The target was a bacterial peptidase A2 domain-containing protein.

Target sequence: MPNITVFDPSEYHVRLVGRMRTAAGLDYEYRAILDTGAPFTEFSDQFLHAAGVLPGIASSVSTKHGLQTQKYRRLKLLRIDICGHVIEDMQVYVSHFEKHWGVDALIGLDFFRQFCVTINYNAGQIITEPYEV

Starting nanobody, numbered sequentially along the chain: QVQLVESGGGLVQAGGSLRLSCTASGYTDSITAMAWYRQAPGKERELVAAINSVGNAHYADSVKGRFTISRDNTKNTVSLQMDSLKPEDTAVYYCNAIEYDEDEEDWKKFWGQGTQVTVSS

Modelled complex:
């Protein structure tokens, strides 16, 4: 069954809203940009820190050379809703986002390649249909 | 390995107060949340309150306004201040800690042994 996600076609970026459940069982809403130029989905370290899912986090999110050398390269999200599809055990990258981007995540091709994806700017819709293997 | 030691349980009359304490040892900076659960006889274990490493707290509806969770990151201690206690708060209270294991790339939960809270009318 295809899922339909609505976006505002007057904006420069295609923006999505999704939901994440933490290991503590708490639910958080996140804002994302569809980024077909990204091979992998990324979440901001600031959002993940505020959701309490980054290990050992101090107030600084740029942190030690480890971020640039892959300290927060991957994190398993136990349950995440993207475009109405619930995904369990999704591996994502952790990156530092610019504040002016106004989003918590970039949804990449690691998600979208599982679907037949239609972006209809006239209707302001993204249609995601799982295809049979 | 993370080890959790609870204290502060006991017998109290309705309307009274108790403060539970739990100290984590053997953990790394990988603990992202700590919580209190409780289990009454014949019931399933339920979340009472949780607090993450940045101080955001969540409470079960049944305890909101009466219980306060707090965390001392320097002593690795989580506390539950329980005020206006009711007989229905009678249960074994368990401390819980949540850690992300980077080697296994998975979340782990650790539990204390529990402390009894009894509220008499």
């Amino acid at each position: 069954m295809p899922n339909i996600t609505v976006f505002d076609p007057s904006e420069y970026h295609v923006r999505l809203v999704g939901r994440m459940r933490t290991a503590a069982g708490l639910d958080y809403e996140y804002r994302a940009i569809l980024d077909t130029g990204a091979p992998f989905t990324e979440f901001s370290d600031q959002f993940l820190h505020a959701a309490g899912v980054l290990p050992g986090i101090a107030s600084s999110v740029s942190t030690k050379h480890g971020l640039q050398t892959q300290k927060y390269r991957r994190l398993k999200l136990l349950r995440i809703d993207i475009c109405g599809h619930v995904i369990e055990d999704m591996q994502v990258y952790v990156s530092h986002f610019e504040k002016h981007w106004g989003v918590d995540a970039l949804i990449g091709l690691d998600f979208f390649r599982q679907f037949c994806v239609t972006i209809n700017y006239n209707a302001g819709q993204i249609i995601t249909e799982p295809y049979e293997v | 390995q993370v080890q959790l030691v609870e204290s502060g349980g006991g017998l109290v009359q309705a309307g009274g107060s108790l403060r539970l304490s739990c100290t984590a040892s053997g953990y790394t900076d990988s603990i992202t949340a700590m919580a209190w659960y409780r289990q009454a006889p014949g019931k399933e274990r339920e979340l009472v309150a949780a607090i993450n490493s940045v101080g955001n707290a969540h409470y079960a509806d049944s305890v909101k306004g009466r219980f306060t969770i707090s965390r001392d990151n320097t002593k690795n201690t989580v506390s539950l201040q329980m005020d206006s206690l009711k007989p229905e708060d009678t249960a074994v209270y368990y401390c819980n800690a949540i850690e992300y294991d980077e080697d296994e790339e998975d979340w782990k939960k650790f539990w204390g042994q529990g402390t009894q809270v009894t509220v008499s009318s």

Every structure and binding outcome here was a computational prediction, and none was measured in the laboratory.

We began in the nanobody's CDR2 with N52H, and predicted binding was weaker. The original Asn52 had rested against the target's Gly52, whereas the histidine variant could not be placed on the target with confidence. An imidazole ring may have been too bulky so close to the target's backbone, though there was no reliable structure to check. The starting design remained the parent sequence.

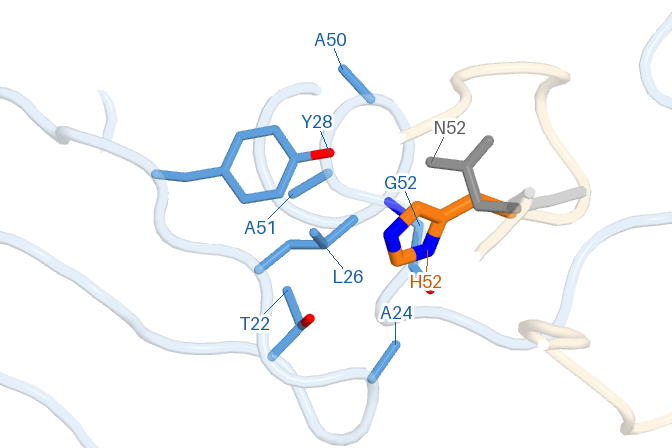
N52H is shown near the target's Leu26, Tyr28 and Gly52, with the old side chain in gray, the new one in orange and target residues in blue. These views use one predicted model apiece and draw its polar contacts as dashes; a bond that most other predictions lack is treated as absent in the text.

One position along, S53F made predicted binding much stronger. The binder's Ser53 had made no consistent contact, but phenylalanine lay against the target's His49, Gly52, Leu54 and Pro55. The binder's Val54 also picked up the target's Gly52, and its Tyr100 reached the target's Leu54. A broad, nonpolar ring presumably covered a surface that serine had left unused. This variant became the parent sequence.

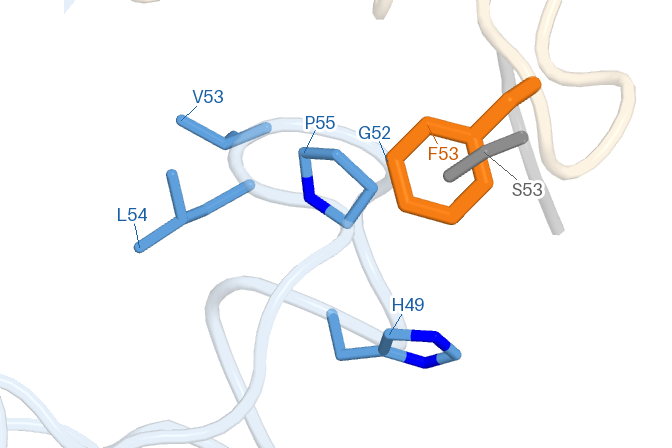
S53F is shown with the target's His49, Gly52, Leu54 and Pro55.

With F53A, the modelled interface deteriorated sharply. Alanine kept none of the ring's contacts. Elsewhere, the binder's Thr32, Tyr100 and Trp107 lost touch with the target's Val53, Leu54 and Leu75, respectively. Being nonpolar was evidently not enough, and the side chain seemed to need some reach as well. Phe53 stayed.

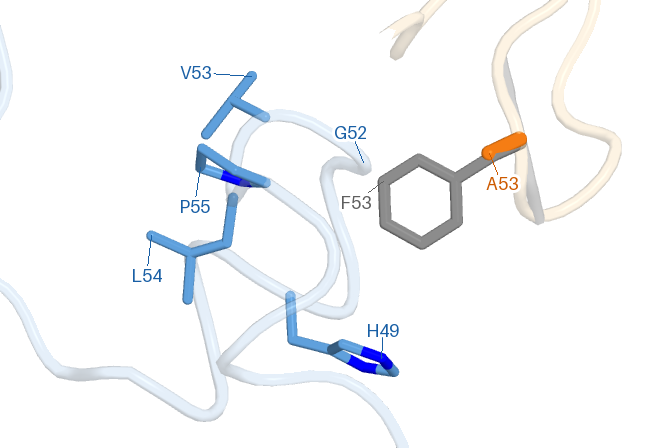
F53A is shown beside target residues His49 and Gly52 through Pro55.

Turning to CDR3, E105D left predicted binding about the same. The binder's Glu105 had both leaned on the target's Arg74 and formed a salt bridge with it. Aspartate, one methylene shorter, kept the bridge without the packing, and the binder's Tyr100 slipped off the target's Leu54. Either acid could apparently serve here, and the parent sequence kept its glutamate.

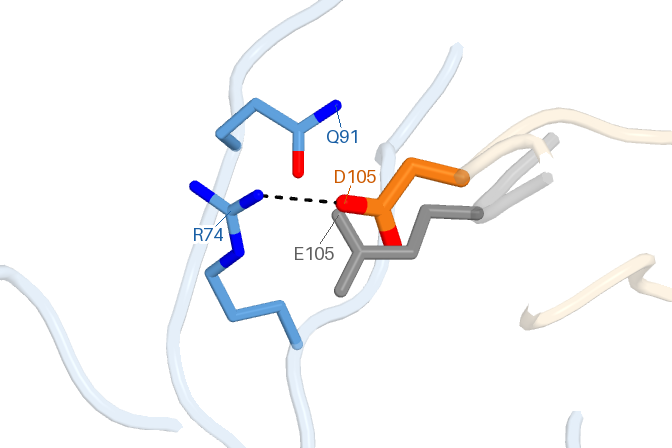
E105D is shown with Arg74 and Gln91 of the target.

Next door, D106N also made no appreciable difference to the modelled interface. The binder's Asp106 had formed a salt bridge with the target's Lys76. Asparagine, similar in shape but neutral, offered a hydrogen bond instead and still lay against the lysine. That suggested a polar partner was sufficient, even without the charge. The mutation was not carried forward.

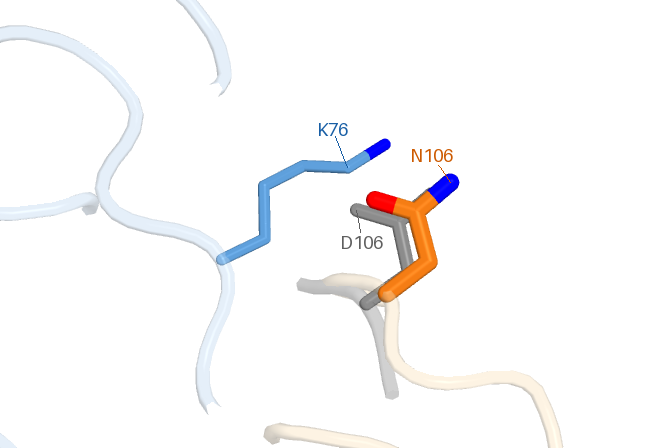
D106N is shown next to the target's Lys76.

Back in CDR2, predicted binding was weaker with F53V. Valine touched only the target's Gly52, giving up His49, Leu54 and Pro55. The binder's Thr32 gained a contact with the target's Leu54, but its Tyr100 lost that same partner, and its Val54 lost the target's Gly52. A short, branched side chain probably could not span the patch, so phenylalanine was retained.

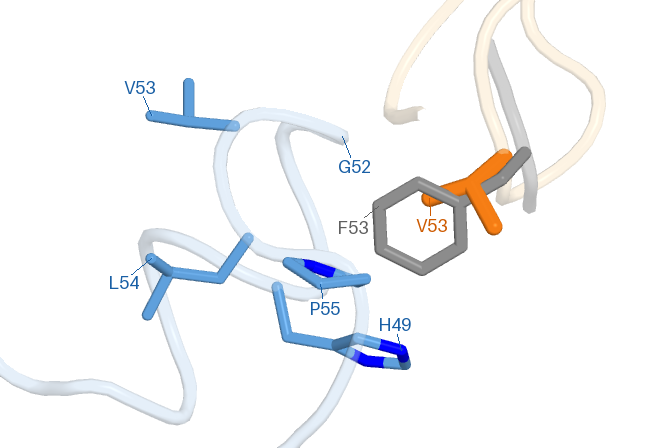
F53V is shown against the target's His49, Gly52, Leu54 and Pro55.

The CDR3 mutation W107Y left predicted binding essentially unchanged. The binder's Trp107 had nestled among the target's Ala23, Val53, Leu75 and Leu78, while hydrogen bonding to the backbone of Lys76. Tyrosine kept that bond, along with Ala23 and Leu78, and traded Val53 and Leu75 for packing against Lys76. The binder's Thr32, Ile98 and Tyr100 shed some nonpolar contacts. Even so, a smaller aromatic side chain with a hydrogen bond donor seemed adequate. The parent sequence kept tryptophan.

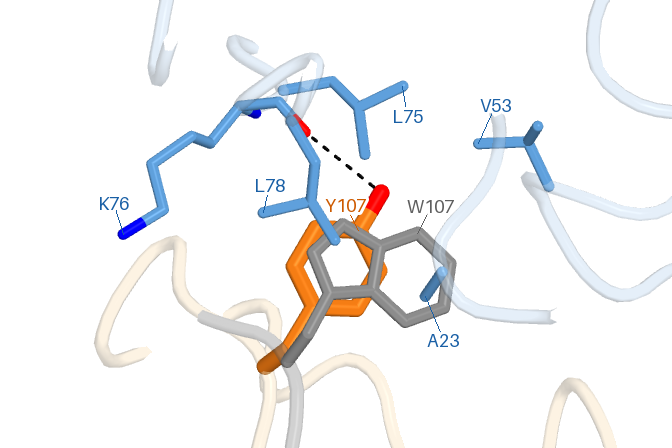
W107Y is shown among the target's Ala23, Val53, Leu75, Lys76 and Leu78.

Y100T, also in CDR3, made predicted binding much weaker. The binder's Tyr100 had lain against the target's Leu54 and Leu75 and hydrogen bonded to the backbone at Arg74 and Lys76. With threonine, no trustworthy arrangement of the complex emerged. Threonine has a hydroxyl too, but it likely lacked both the length to reach that backbone and the surface to cover the leucines. Tyr100 stayed.

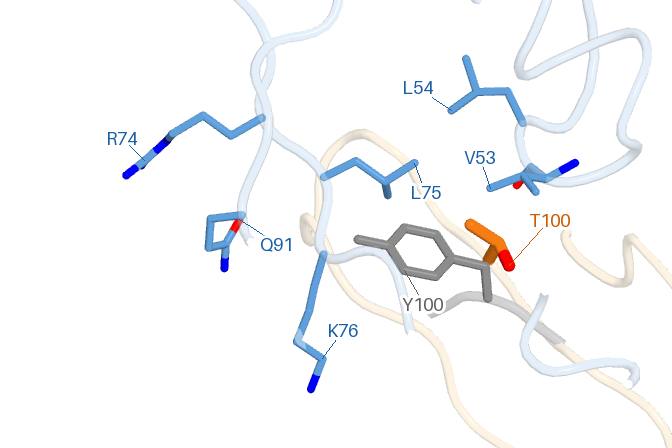
Y100T is shown with the target's Leu54, Arg74, Leu75 and Lys76.

In CDR1, the modelled interface held steady with T32P. The binder's Thr32 had touched the target's Val53 and Pro55, and proline kept only Pro55. Meanwhile, the binder's Ser30 settled against that same proline, and its Phe53 reached the target's Val53. The neighbours may have made up for the loss, and the parent sequence was unchanged.

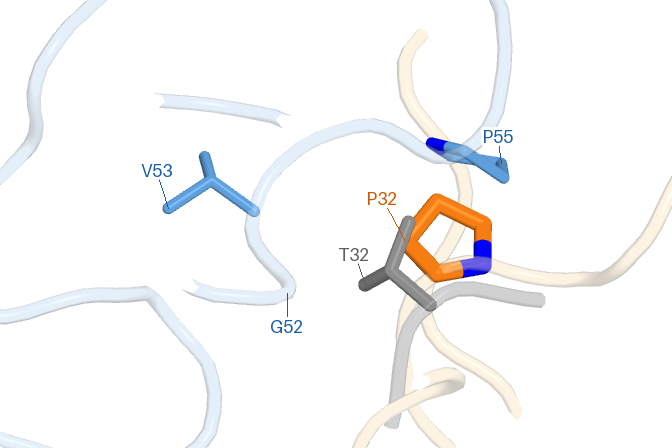
T32P is shown near Gly52, Val53 and Pro55 of the target.

The modelled interface improved with E102D, in CDR3. Glutamate and aspartate each formed a salt bridge with the target's Arg73, and the new contact was elsewhere, between the binder's Tyr100 and the target's Arg74. Perhaps the shorter acid held the loop in a better position, or had less flexibility to lose on binding, but the contacts did not settle the matter. Asp102 joined Phe53 in the parent sequence.

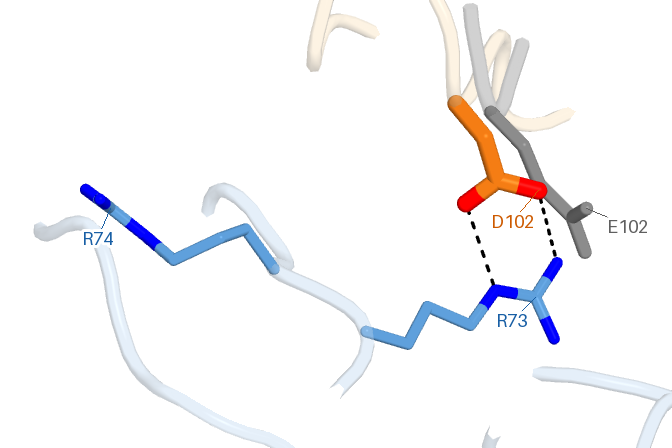
E102D is shown with the target's Arg73 and Arg74.

N56D, in CDR2, gave stronger predicted binding. In the parent sequence, the binder's Asn56 hydrogen bonded to the target's Tyr28, and aspartate did the same. The binder's Phe53 gained the target's Val53, while its Asn52 lost a hydrogen bond to the backbone of the target's Ala51 and its Tyr100 left the target's Leu54. A carboxylate can accept a stronger hydrogen bond from a tyrosine hydroxyl than an amide can, which might explain the gain. Asp56 was carried forward too.

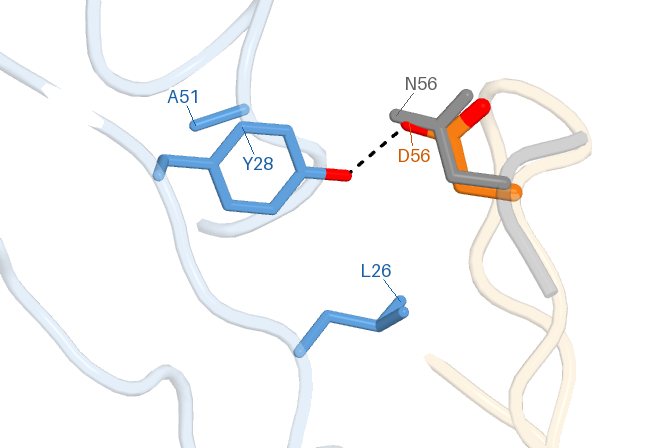
N56D is shown beside the target's Leu26, Tyr28 and Ala51.

Predicted binding hardly moved with S30D. In CDR1, the binder's Ser30 only grazed the target's Pro55, and so did aspartate. The added charge found no partner, as one might expect at the rim of an interface. The parent sequence kept serine.

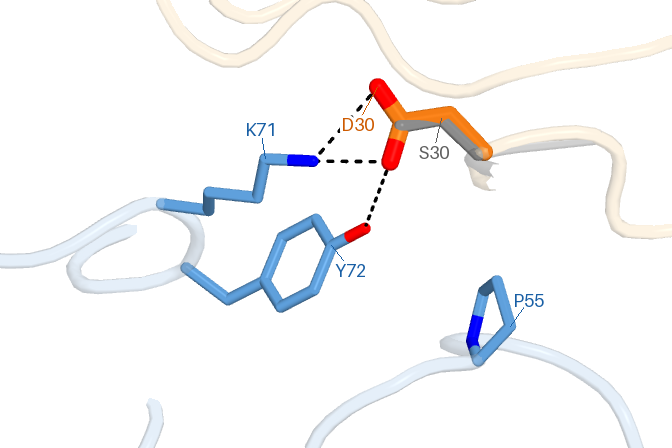
S30D is shown with the target's Pro55, Lys71 and Tyr72.

With F53M, the modelled interface deteriorated. Methionine still reached the target's Gly52, Leu54 and Pro55, but missed His49 and Val53. The binder's Thr32 exchanged its hydrogen bond to the backbone of the target's Gly52 for packing on Pro55. Its Asn52 regained the bond to the target's Ala51, and its Ile98 touched the target's Ala24. Despite these gains, a flexible chain seemed a poorer match than a flat, rigid ring, and Phe53 remained.

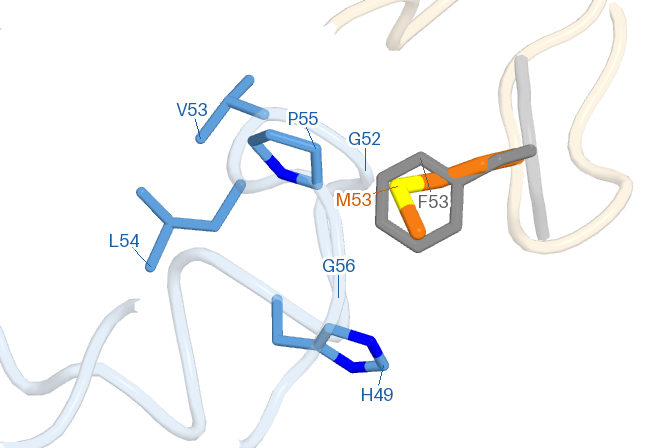
F53M is shown along the target's His49 and Gly52 through Pro55.

Predicted binding became much weaker with W107R. Arginine kept the hydrogen bond to the backbone of the target's Lys76 and the contact with Leu78, and it added a salt bridge to the target's Asp89. However, it abandoned the target's Ala23, Val53 and Leu75. The binder's Ala50 gained the target's Ala24, but its Thr32 and Tyr100 lost hydrogen bonds to the target's backbone, and its Phe53 lost the target's Val53. Since tyrosine had been tolerated, the likely problem was putting a flexible, charged side chain where an aromatic ring had covered nonpolar surface. Trp107 stayed.

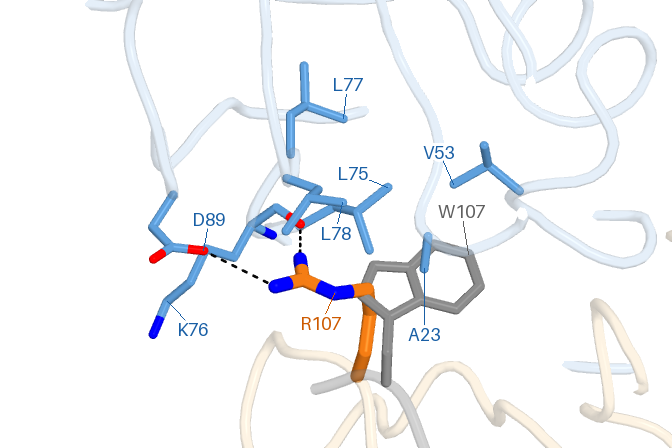
W107R is shown with the target's Ala23, Val53, Leu75, Lys76, Leu78 and Asp89.

In CDR2, N52E caused the modelled interface to deteriorate severely. By now the binder's Asn52 lay against the target's Leu26 and Gly52 and hydrogen bonded to Tyr28. The glutamate variant had no dependable docking position. Together with the histidine result, this suggested a tight site with little room beyond asparagine, and a charge near the binder's Asp56 may have added to the cost. Asparagine was kept.

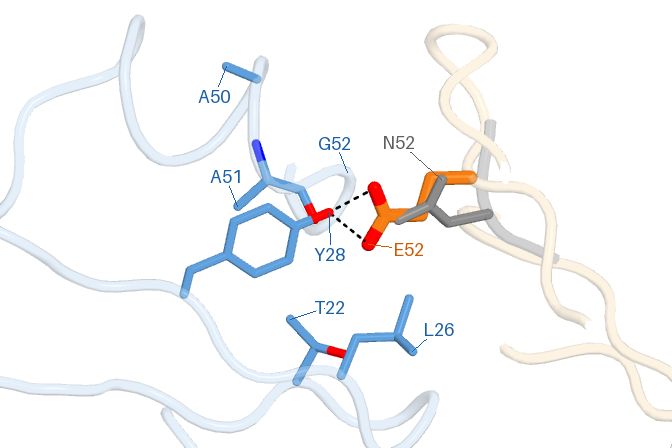
N52E is shown near the target's Leu26, Tyr28, Ala51 and Gly52.

F53L gave weaker predicted binding. Of the ring's partners on the target, leucine held only Gly52. The binder's Thr32 lost its hydrogen bond to that glycine and touched the target's Val53 instead, while its Asn52 and Ile98 picked up the target's Ala51 and Ala24, as they had with methionine. Here was another hydrophobic side chain that apparently could not match the ring's shape, so the parent sequence stood.

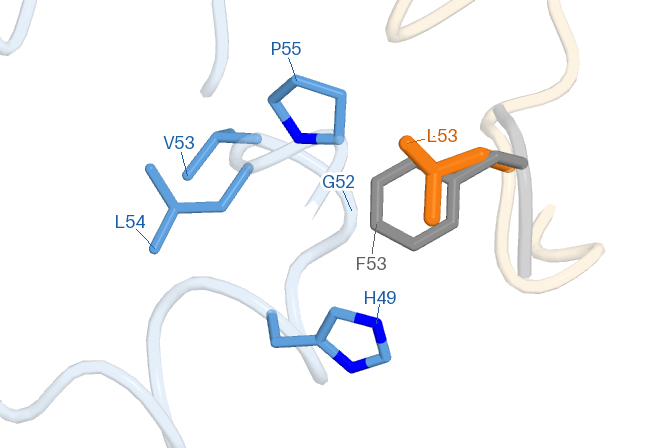
F53L is shown with His49, Gly52, Val53, Leu54 and Pro55 of the target.

The best design overall carried S53F, E102D and N56D. Its predicted binding was much stronger than that of the starting nanobody, although confidence in the modelled interface was only moderate.

Final sequence: QVQLVESGGGLVQAGGSLRLSCTASGYTDSITAMAWYRQAPGKERELVAAINFVGDAHYADSVKGRFTISRDNTKNTVSLQMDSLKPEDTAVYYCNAIEYDDDEEDWKKFWGQGTQVTVSS

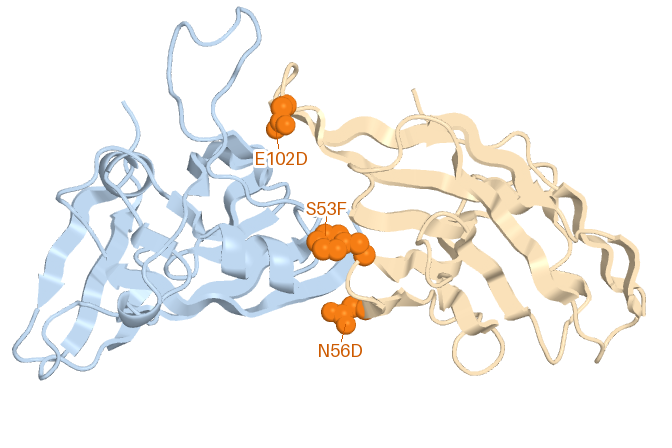
The whole final complex is shown with the target in pale blue, the binder in pale orange and the side chains that differ from the start as orange spheres.

So what did this target want from a binder? The predictions favored aromatic side chains on its nonpolar surfaces. At binder position 53, phenylalanine covered the target's His49 and Gly52 through Pro55, and it outperformed serine, alanine, valine, methionine and leucine. The binder's Tyr100 and Trp107 combined packing around the target's Leu75 with hydrogen bonds to the backbone of Lys76, and tyrosine could stand in at 107.

Around these rings, the predictions favored compact polar residues: asparagine at binder position 52 and aspartate at 56, both facing the target's Tyr28, and aspartate at 102, facing its Arg73. There was more freedom opposite the target's Arg74 and Lys76, where binder position 105 accepted either acid and 106 accepted aspartate or asparagine. Binder positions 30 and 32 tolerated the mutations tried.

The changes to avoid, by these predictions, were enlarging the binder's Asn52, replacing the ring at 53 or 100 with a nonaromatic side chain, and giving up the aromatic packing at 107 for a salt bridge.